Engineer: The target is Evasin P672 from Rhipicephalus pulchellus: VCEVSEQEGVGEDNATEDEDYEDFFKPVTCYFANSTVGPLRPPNCTVVCTNNTAWWNDTKSDGGHCYSEYRPEKRTHSREIYNCTIGVCGNGTCIANHTYADCW

The starting minibinder is: NPNFQPQPIFNKRQMKFIDRMRRFMRENLGIELPLAIIAAGKEARKRWFRRLSKKQREELRKKLRKMRKEREKEGDEFMVLVIRVIIRLLQ

Computed backbone of the complex, before any changes:
């Protein structure tokens, strides 16, 4: 009957910090539209996010790229490609800045 | 409708920590820790640091403990935490 008490140099500084460290490095997952100018939020600037335990809506009040409108992109012959009117979120709503990009 | 695709997102607090940690490592240790490695998970981060020898990692940890004590005297609790995490990654 042996007592293994040396769990290895009693981690005086680190035993309880492992979970804190992972919180700094564990991202959530949010779902954005794709575009040639990067991820886009929809017109209400709200995306769905998850941390594998819960799901929630994340609305960006200011900043962040978004699309205000979209339409089929006829030049690609693909029905999965759109032309998006690009904007920046303000007051939780996509404010168009008169630029356009392919989106999908 | 456009298809929505998953993107990993670090919140503002996480990004502040990560940016500060990466800057500290670059400026003081000459180590450029890629964001992609951080996002890839605990095992990826451990494996990335194991490219350094055990002796190299120990020398860095010794240096970091000294730097941590200096920041403790200054009351810089945020950087104390940052340094503590780096020491942990180098084990």

Analyst: All structures and effects of sequence changes here are computed predictions, not measurements.

Engineer: The first mutant pairs N3P with F49L. The binder's loop residue Asn3 grazes target Phe32, Ala33, Asn34 and Trp104, while Phe49 in helix 3 has no lasting contact. Would this be a step backward?

Analyst: Yes, predicted binding worsens. The complex is too uncertain to show new contacts. Proline may restrict the loop, or leucine may support the fold less well.

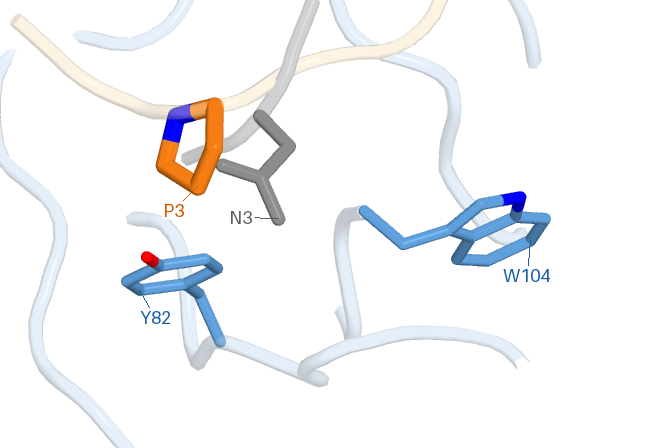
N3P is shown near target Tyr82 and Trp104, with the old side chain gray, the new one orange and target residues blue. Dashes in these pictures mark polar contacts in a single prediction; the text goes by what most predictions agree on, which may be fewer bonds.

Engineer: N3R replaces the same lightly engaged asparagine, and P8I replaces a strand proline resting on target Pro27. Is binding enhanced?

Analyst: No, it is predicted to diminish, and no reliable placement emerges. Losing proline's rigidity could loosen the strand, but the arginine could equally be responsible.

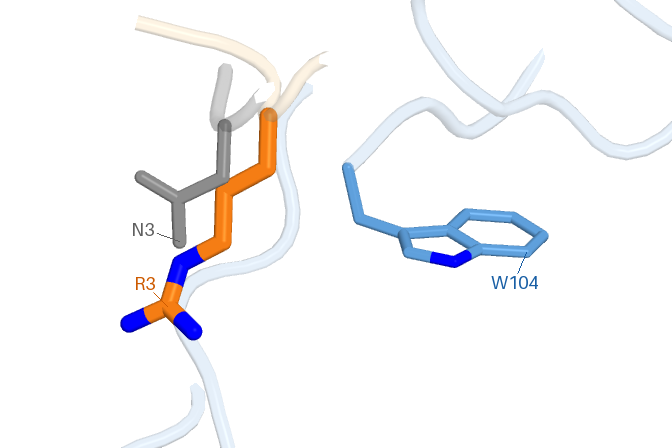
N3R is shown beside target Trp104.

Engineer: The binder's loop residue Phe4 lies against target Tyr31, Phe32 and Ala33. Summarise the binding consequence of F4Q.

Analyst: Essentially unaltered binding is predicted. Gln4 only brushes target Tyr31 and Phe32, and some contacts elsewhere disappear. However, binder Asn3 now meets target Phe32 and Pro42 and hydrogen-bonds to the Ala33 backbone, which may compensate for the missing ring.

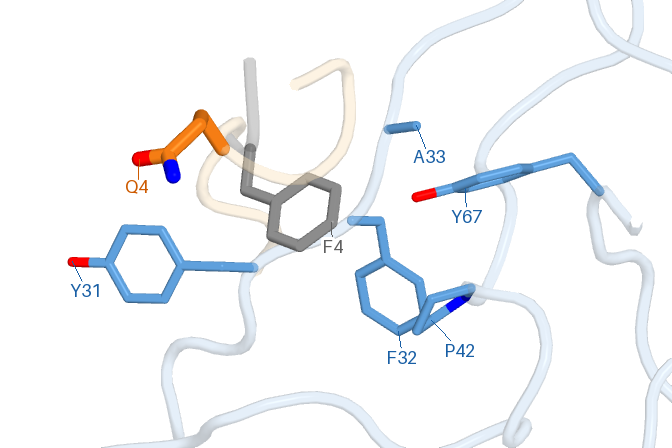
F4Q is shown with target Tyr31, Phe32, Ala33 and Pro42.

Engineer: Binder Phe10, in the loop after the strand, sits against target Phe25 and Pro27. Does F10I make this a weaker binder?

Analyst: Yes, weaker in the prediction, with no dependable pose. Isoleucine is also hydrophobic, so the size or flat face of the ring probably matters here.

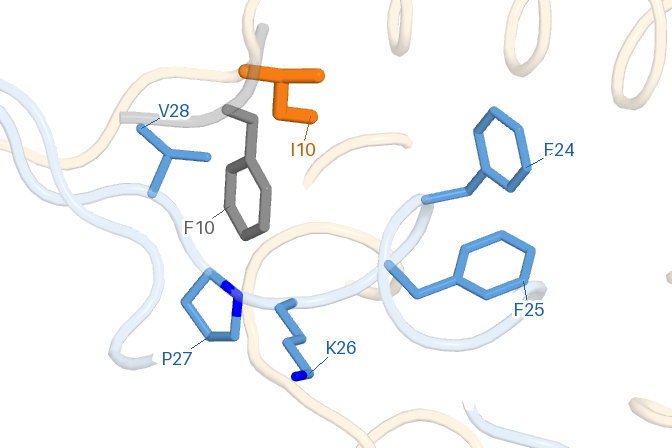
F10I is shown with target Phe24, Phe25, Lys26, Pro27 and Val28.

Engineer: Next come P6Y, Q14R and R84L. The binder's strand residue Pro6 touches target Tyr31. Its Gln14, in helix 1, hydrogen-bonds to the backbone of target Asp23 and Lys26 and leans on Phe24. Its Arg84, in helix 5, skims target Glu17 and Tyr21. Would these set the binder back?

Analyst: Yes, modelled binding worsens, and the new contacts are unclear. Disrupting the glutamine's hydrogen bonds is a plausible cause, though no replacement is isolated.

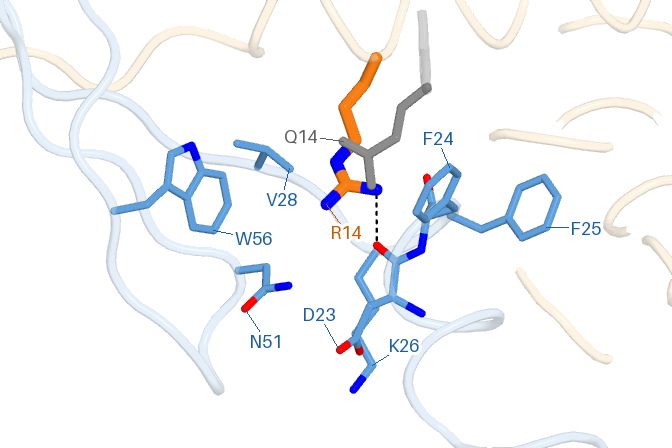
Q14R is shown with target Asp23, Phe24, Phe25 and Lys26.

Engineer: F4W enlarges the ring beside target Tyr31, Phe32 and Ala33. It comes with I9W, where the strand isoleucine pairs its backbone with target Val28 and touches Cys30 and Phe32. Does this mutant enhance binding?

Analyst: No, computed binding is diminished, without a trustworthy arrangement of the chains. Either tryptophan may be too bulky for its site.

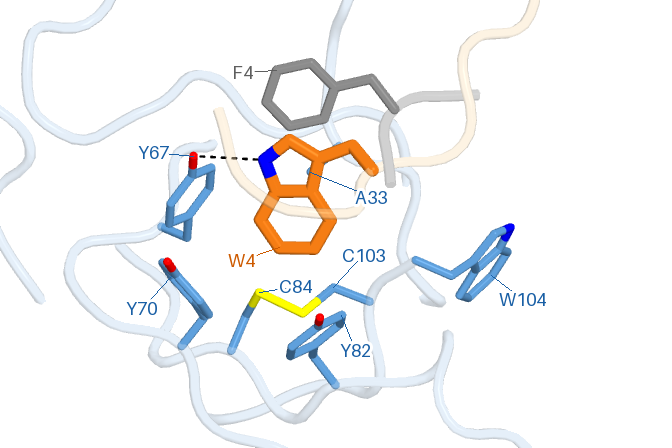
F4W is shown with target Ala33, Tyr67, Tyr70, Tyr82 and Trp104.

Engineer: Binder Asn1, at the loop's tip, hydrogen-bonds to target Tyr70 and, through its backbone, to Tyr82. Summarise the consequence of N1V together with F4Y, beside target Tyr31 to Ala33, and P8M, over target Pro27.

Analyst: Expected binding is about the same, so the starting design stays. The pose is uncertain, and contacts cannot explain this tolerance.

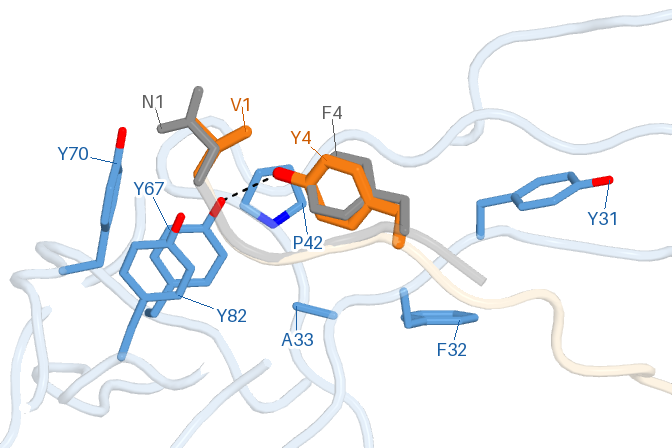
F4Y and N1V are shown with target Tyr31, Phe32, Ala33, Tyr70 and Tyr82.

Engineer: The binder's strand residue Gln7 makes a backbone hydrogen bond with target Cys30 and lies against Phe32 and Pro39. Does Q7V weaken binding?

Analyst: No, it is predicted to be far stronger, and this becomes the best design so far. Val7 keeps the same partners, while binder Asn1 settles against target Tyr70 and binder Pro2 leaves target Trp104. Valine favors strands and may suit these nonpolar neighbours, though the contacts hardly explain so large a gain.

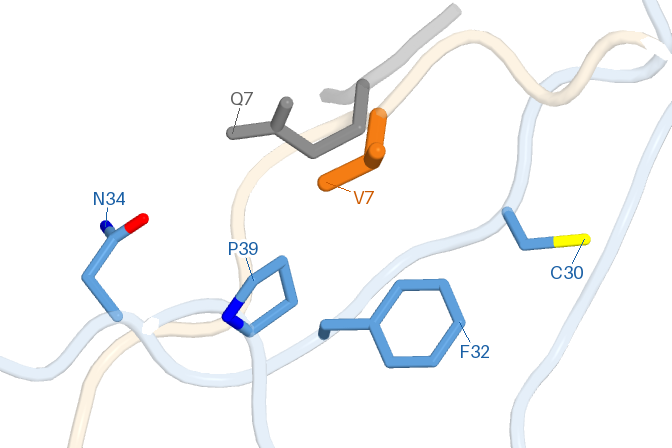
Q7V is shown with target Cys30, Phe32, Asn34 and Pro39.

Engineer: On that strand, Gln5 pairs with the backbone of target Phe32 and touches Asn34, while binder Ile9 pairs with target Val28 and touches Cys30 and Phe32. Is binding enhanced by Q5F with I9V?

Analyst: Yes, enhanced in the prediction, and both are carried forward. The backbone bonds persist and Val9 keeps isoleucine's partners. Phe5 spreads across target Phe32, Ala33, Asn34 and Pro39. Burying more nonpolar surface may help, but the two replacements cannot be credited separately.

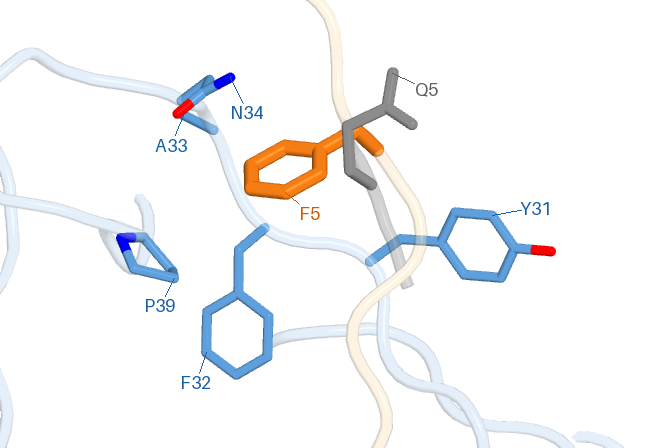
Q5F is shown with target Phe32, Ala33, Asn34 and Pro39.

Engineer: V7Q restores glutamine where valine pairs with target Cys30 and touches Phe32 and Pro39. Summarise the effect on binding.

Analyst: Predicted binding is about unchanged, so valine stays. Gln7 keeps target Cys30 and Phe32 and hydrogen-bonds to Asn34, while binder Phe5 trades its packing against target Phe32, Ala33 and Pro39 for Trp104. Valine's earlier advantage apparently depends on the rest of the strand.

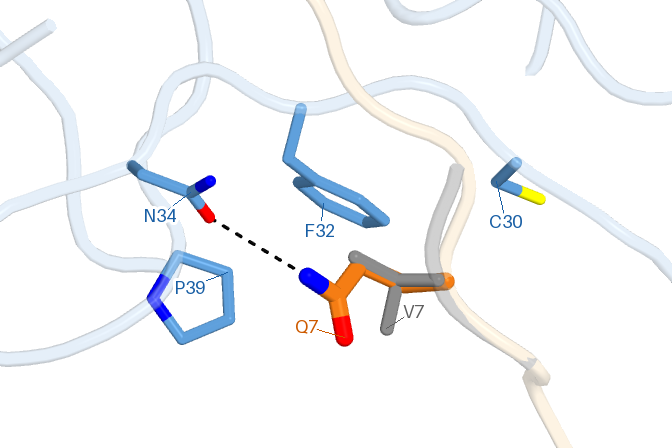
V7Q is shown with target Cys30, Phe32, Asn34 and Pro39.

Engineer: Binder Phe78 in helix 5 has no consistent target contact. Would F78Y be a step backward?

Analyst: No, the prediction is more like standing still, and it is not kept. Tyr78 also stays off the target, which probably leaves its added hydroxyl little to do, although some contacts shift elsewhere.

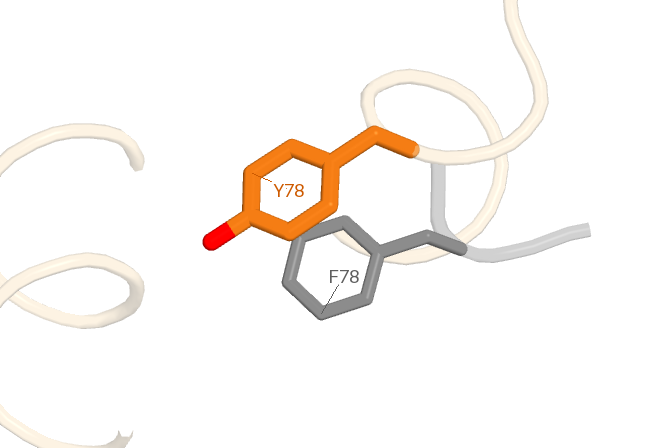
F78Y is shown with no target residue close enough to draw.

Engineer: Now V7Q, at the strand site facing target Cys30, Phe32 and Pro39, comes with L60K and K73E. Binder Leu60 and Lys73 lie in helix 4 without stable target contacts. Is binding enhanced?

Analyst: Yes, computed binding improves, and all three enter the best design so far. Gln7 keeps valine's partners, and binder Phe5 again shifts to target Trp104. Neither Lys60 nor Glu73 engages the target. Since V7Q alone is neutral, the helix replacements seem to contribute, perhaps through the binder's fold or charge distribution, but the contacts do not show how.

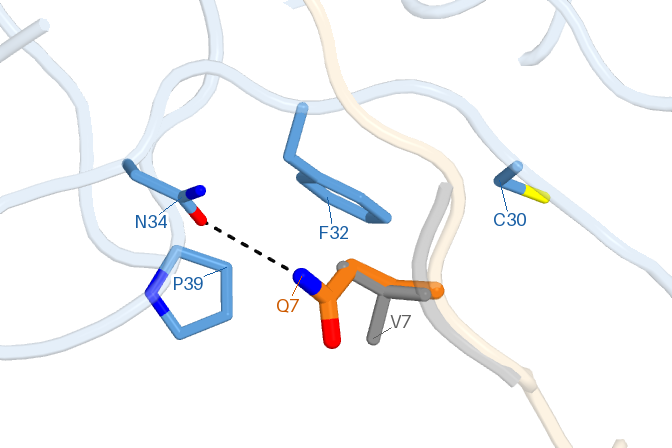
V7Q is shown among target Cys30, Phe32, Asn34 and Pro39.

Engineer: Binder Glu58 and Glu74, also in helix 4, have no regular target partners. Summarise the consequence of E58K with E74Q.

Analyst: Essentially unaltered binding is expected, and neither is retained. Both new side chains remain off the interface. Binder Arg61 gains a salt bridge to target Glu12, but removing negative charge here seems to offer little, even against this acidic target.

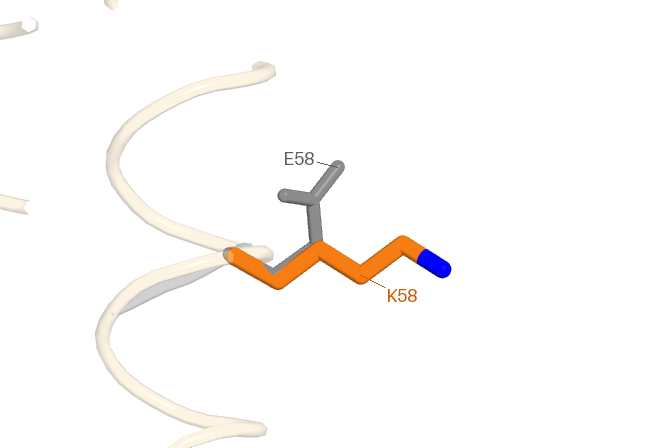
E58K is shown with the old binder laid onto the new pose and no target residue near enough to draw.

Engineer: F10G removes the loop side chain that covers target Phe25 and Pro27. Does it make a weaker binder?

Analyst: Yes, far weaker by prediction, and the binder cannot be placed reliably. Glycine offers no side chain to bury and adds flexibility. Alongside the smaller loss with isoleucine, this suggests the site needs a large hydrophobic ring.

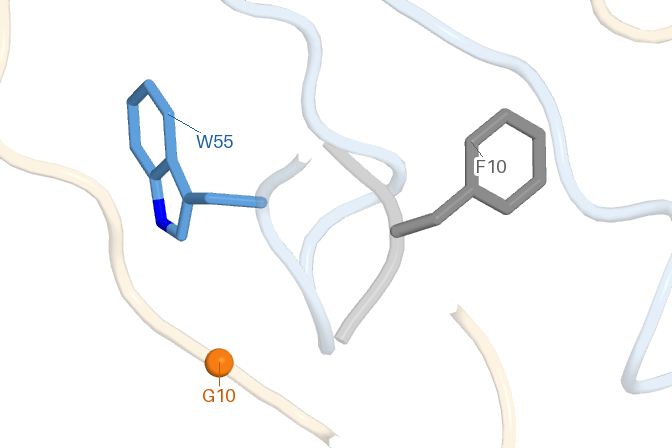
F10G is shown with target Trp55, the old binder laid onto the new pose.

Engineer: Binder Phe4 now rests against target Tyr31, Phe32, Ala33 and Pro42, and binder Gln7 pairs with target Cys30 and touches Phe32 and Pro39. Would F4R with Q7S be a step backward?

Analyst: Yes, predicted binding worsens greatly. Arg4 makes a backbone bond with target Phe32 and a salt bridge with Glu80, but loses the ring's packing. Ser7 keeps target Cys30 and Phe32 without reaching Pro39. Binder Asn1 also lets go of target Tyr70, and binder Phe5 of target Trp104. The new polar contacts probably fail to repay these losses, though neither replacement can be blamed alone.

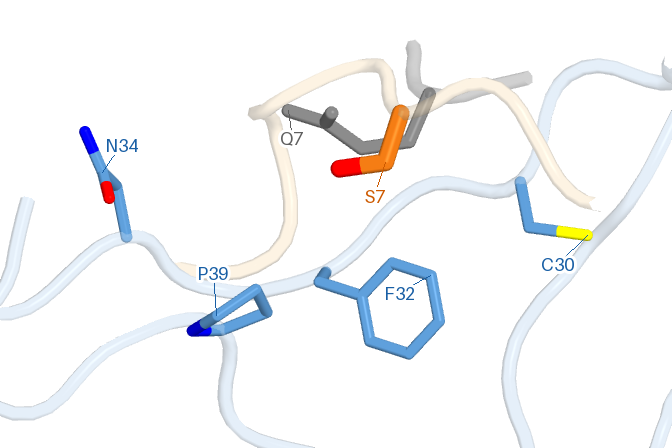
Q7S is shown with target Cys30, Phe32, Asn34 and Pro39.

Engineer: Binder Phe5 pairs with target Phe32 and touches Asn34 and Trp104, while binder Met21 in helix 1 meets target Phe25. Is binding enhanced by F5S with M21W?

Analyst: No, modelled binding is diminished. Ser5 keeps the backbone bond and hydrogen-bonds to target Asn34 but loses Trp104. Trp21 still meets target Phe25, while binder Leu81 moves from target Phe24 to Tyr21. The lost ring, crowding among the helices, or both could be responsible.

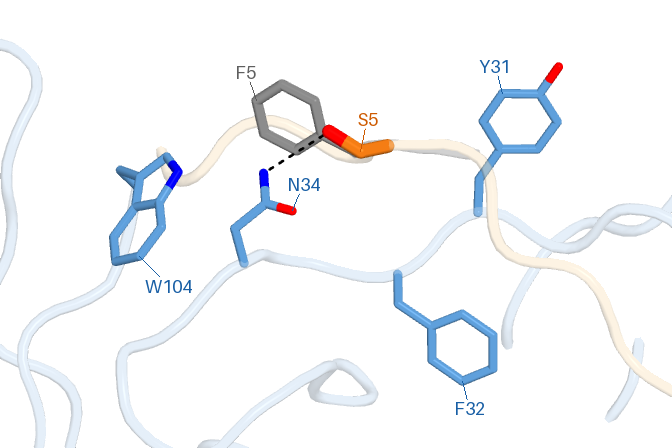
F5S is shown with target Tyr31, Phe32, Asn34 and Trp104.

Engineer: Which design is best overall?

Analyst: The one carrying Q5F, I9V, L60K and K73E, with position 7 back at glutamine. It is predicted to bind far better than the start, with a confidently modelled interface.

Its sequence is: NPNFFPQPVFNKRQMKFIDRMRRFMRENLGIELPLAIIAAGKEARKRWFRRLSKKQREEKRKKLRKMRKEREEEGDEFMVLVIRVIIRLLQ

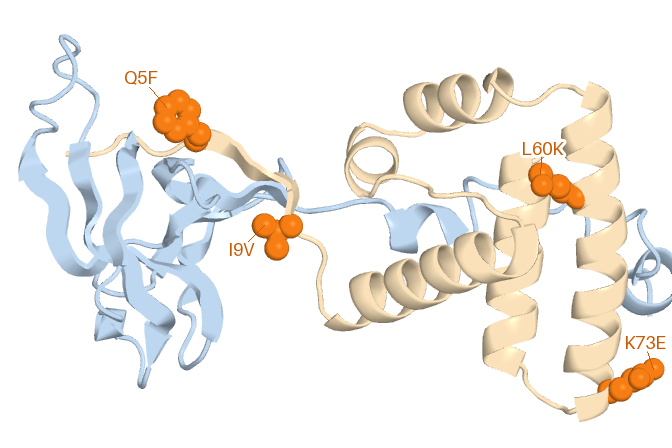
The final complex is shown with the target pale blue, the binder pale orange and side chains that differ from the start as orange spheres.

Engineer: What does this target want from a binder?

Analyst: The predictions favor a strand whose positions 5, 7 and 9 pair with the backbone of target Phe32, Cys30 and Val28. Phenylalanine at 5 with compact valine at 9 does well, and in that setting 7 accepts valine or glutamine. Just beyond it, binder Phe10 against target Phe25 and Pro27 is the clearest single preference.

The modelled helices surround target Tyr21, Phe24 and Phe25 with hydrophobic side chains, including binder Phe17, Ile18, Met21, Ile38, Leu81 and Val85. Binder Gln14 bonds to the target backbone, and binder arginines pair with target Glu22 and Asp13, though none of these is tested alone.

The predictions disfavor shrinking Phe10. Less specifically, they disfavor the combinations that put tryptophans at binder positions 4 and 9, serine at 5 or 7, proline or arginine at 3, or arginine at 14. They favor keeping the nonpolar packing over trading it for extra polar bonds.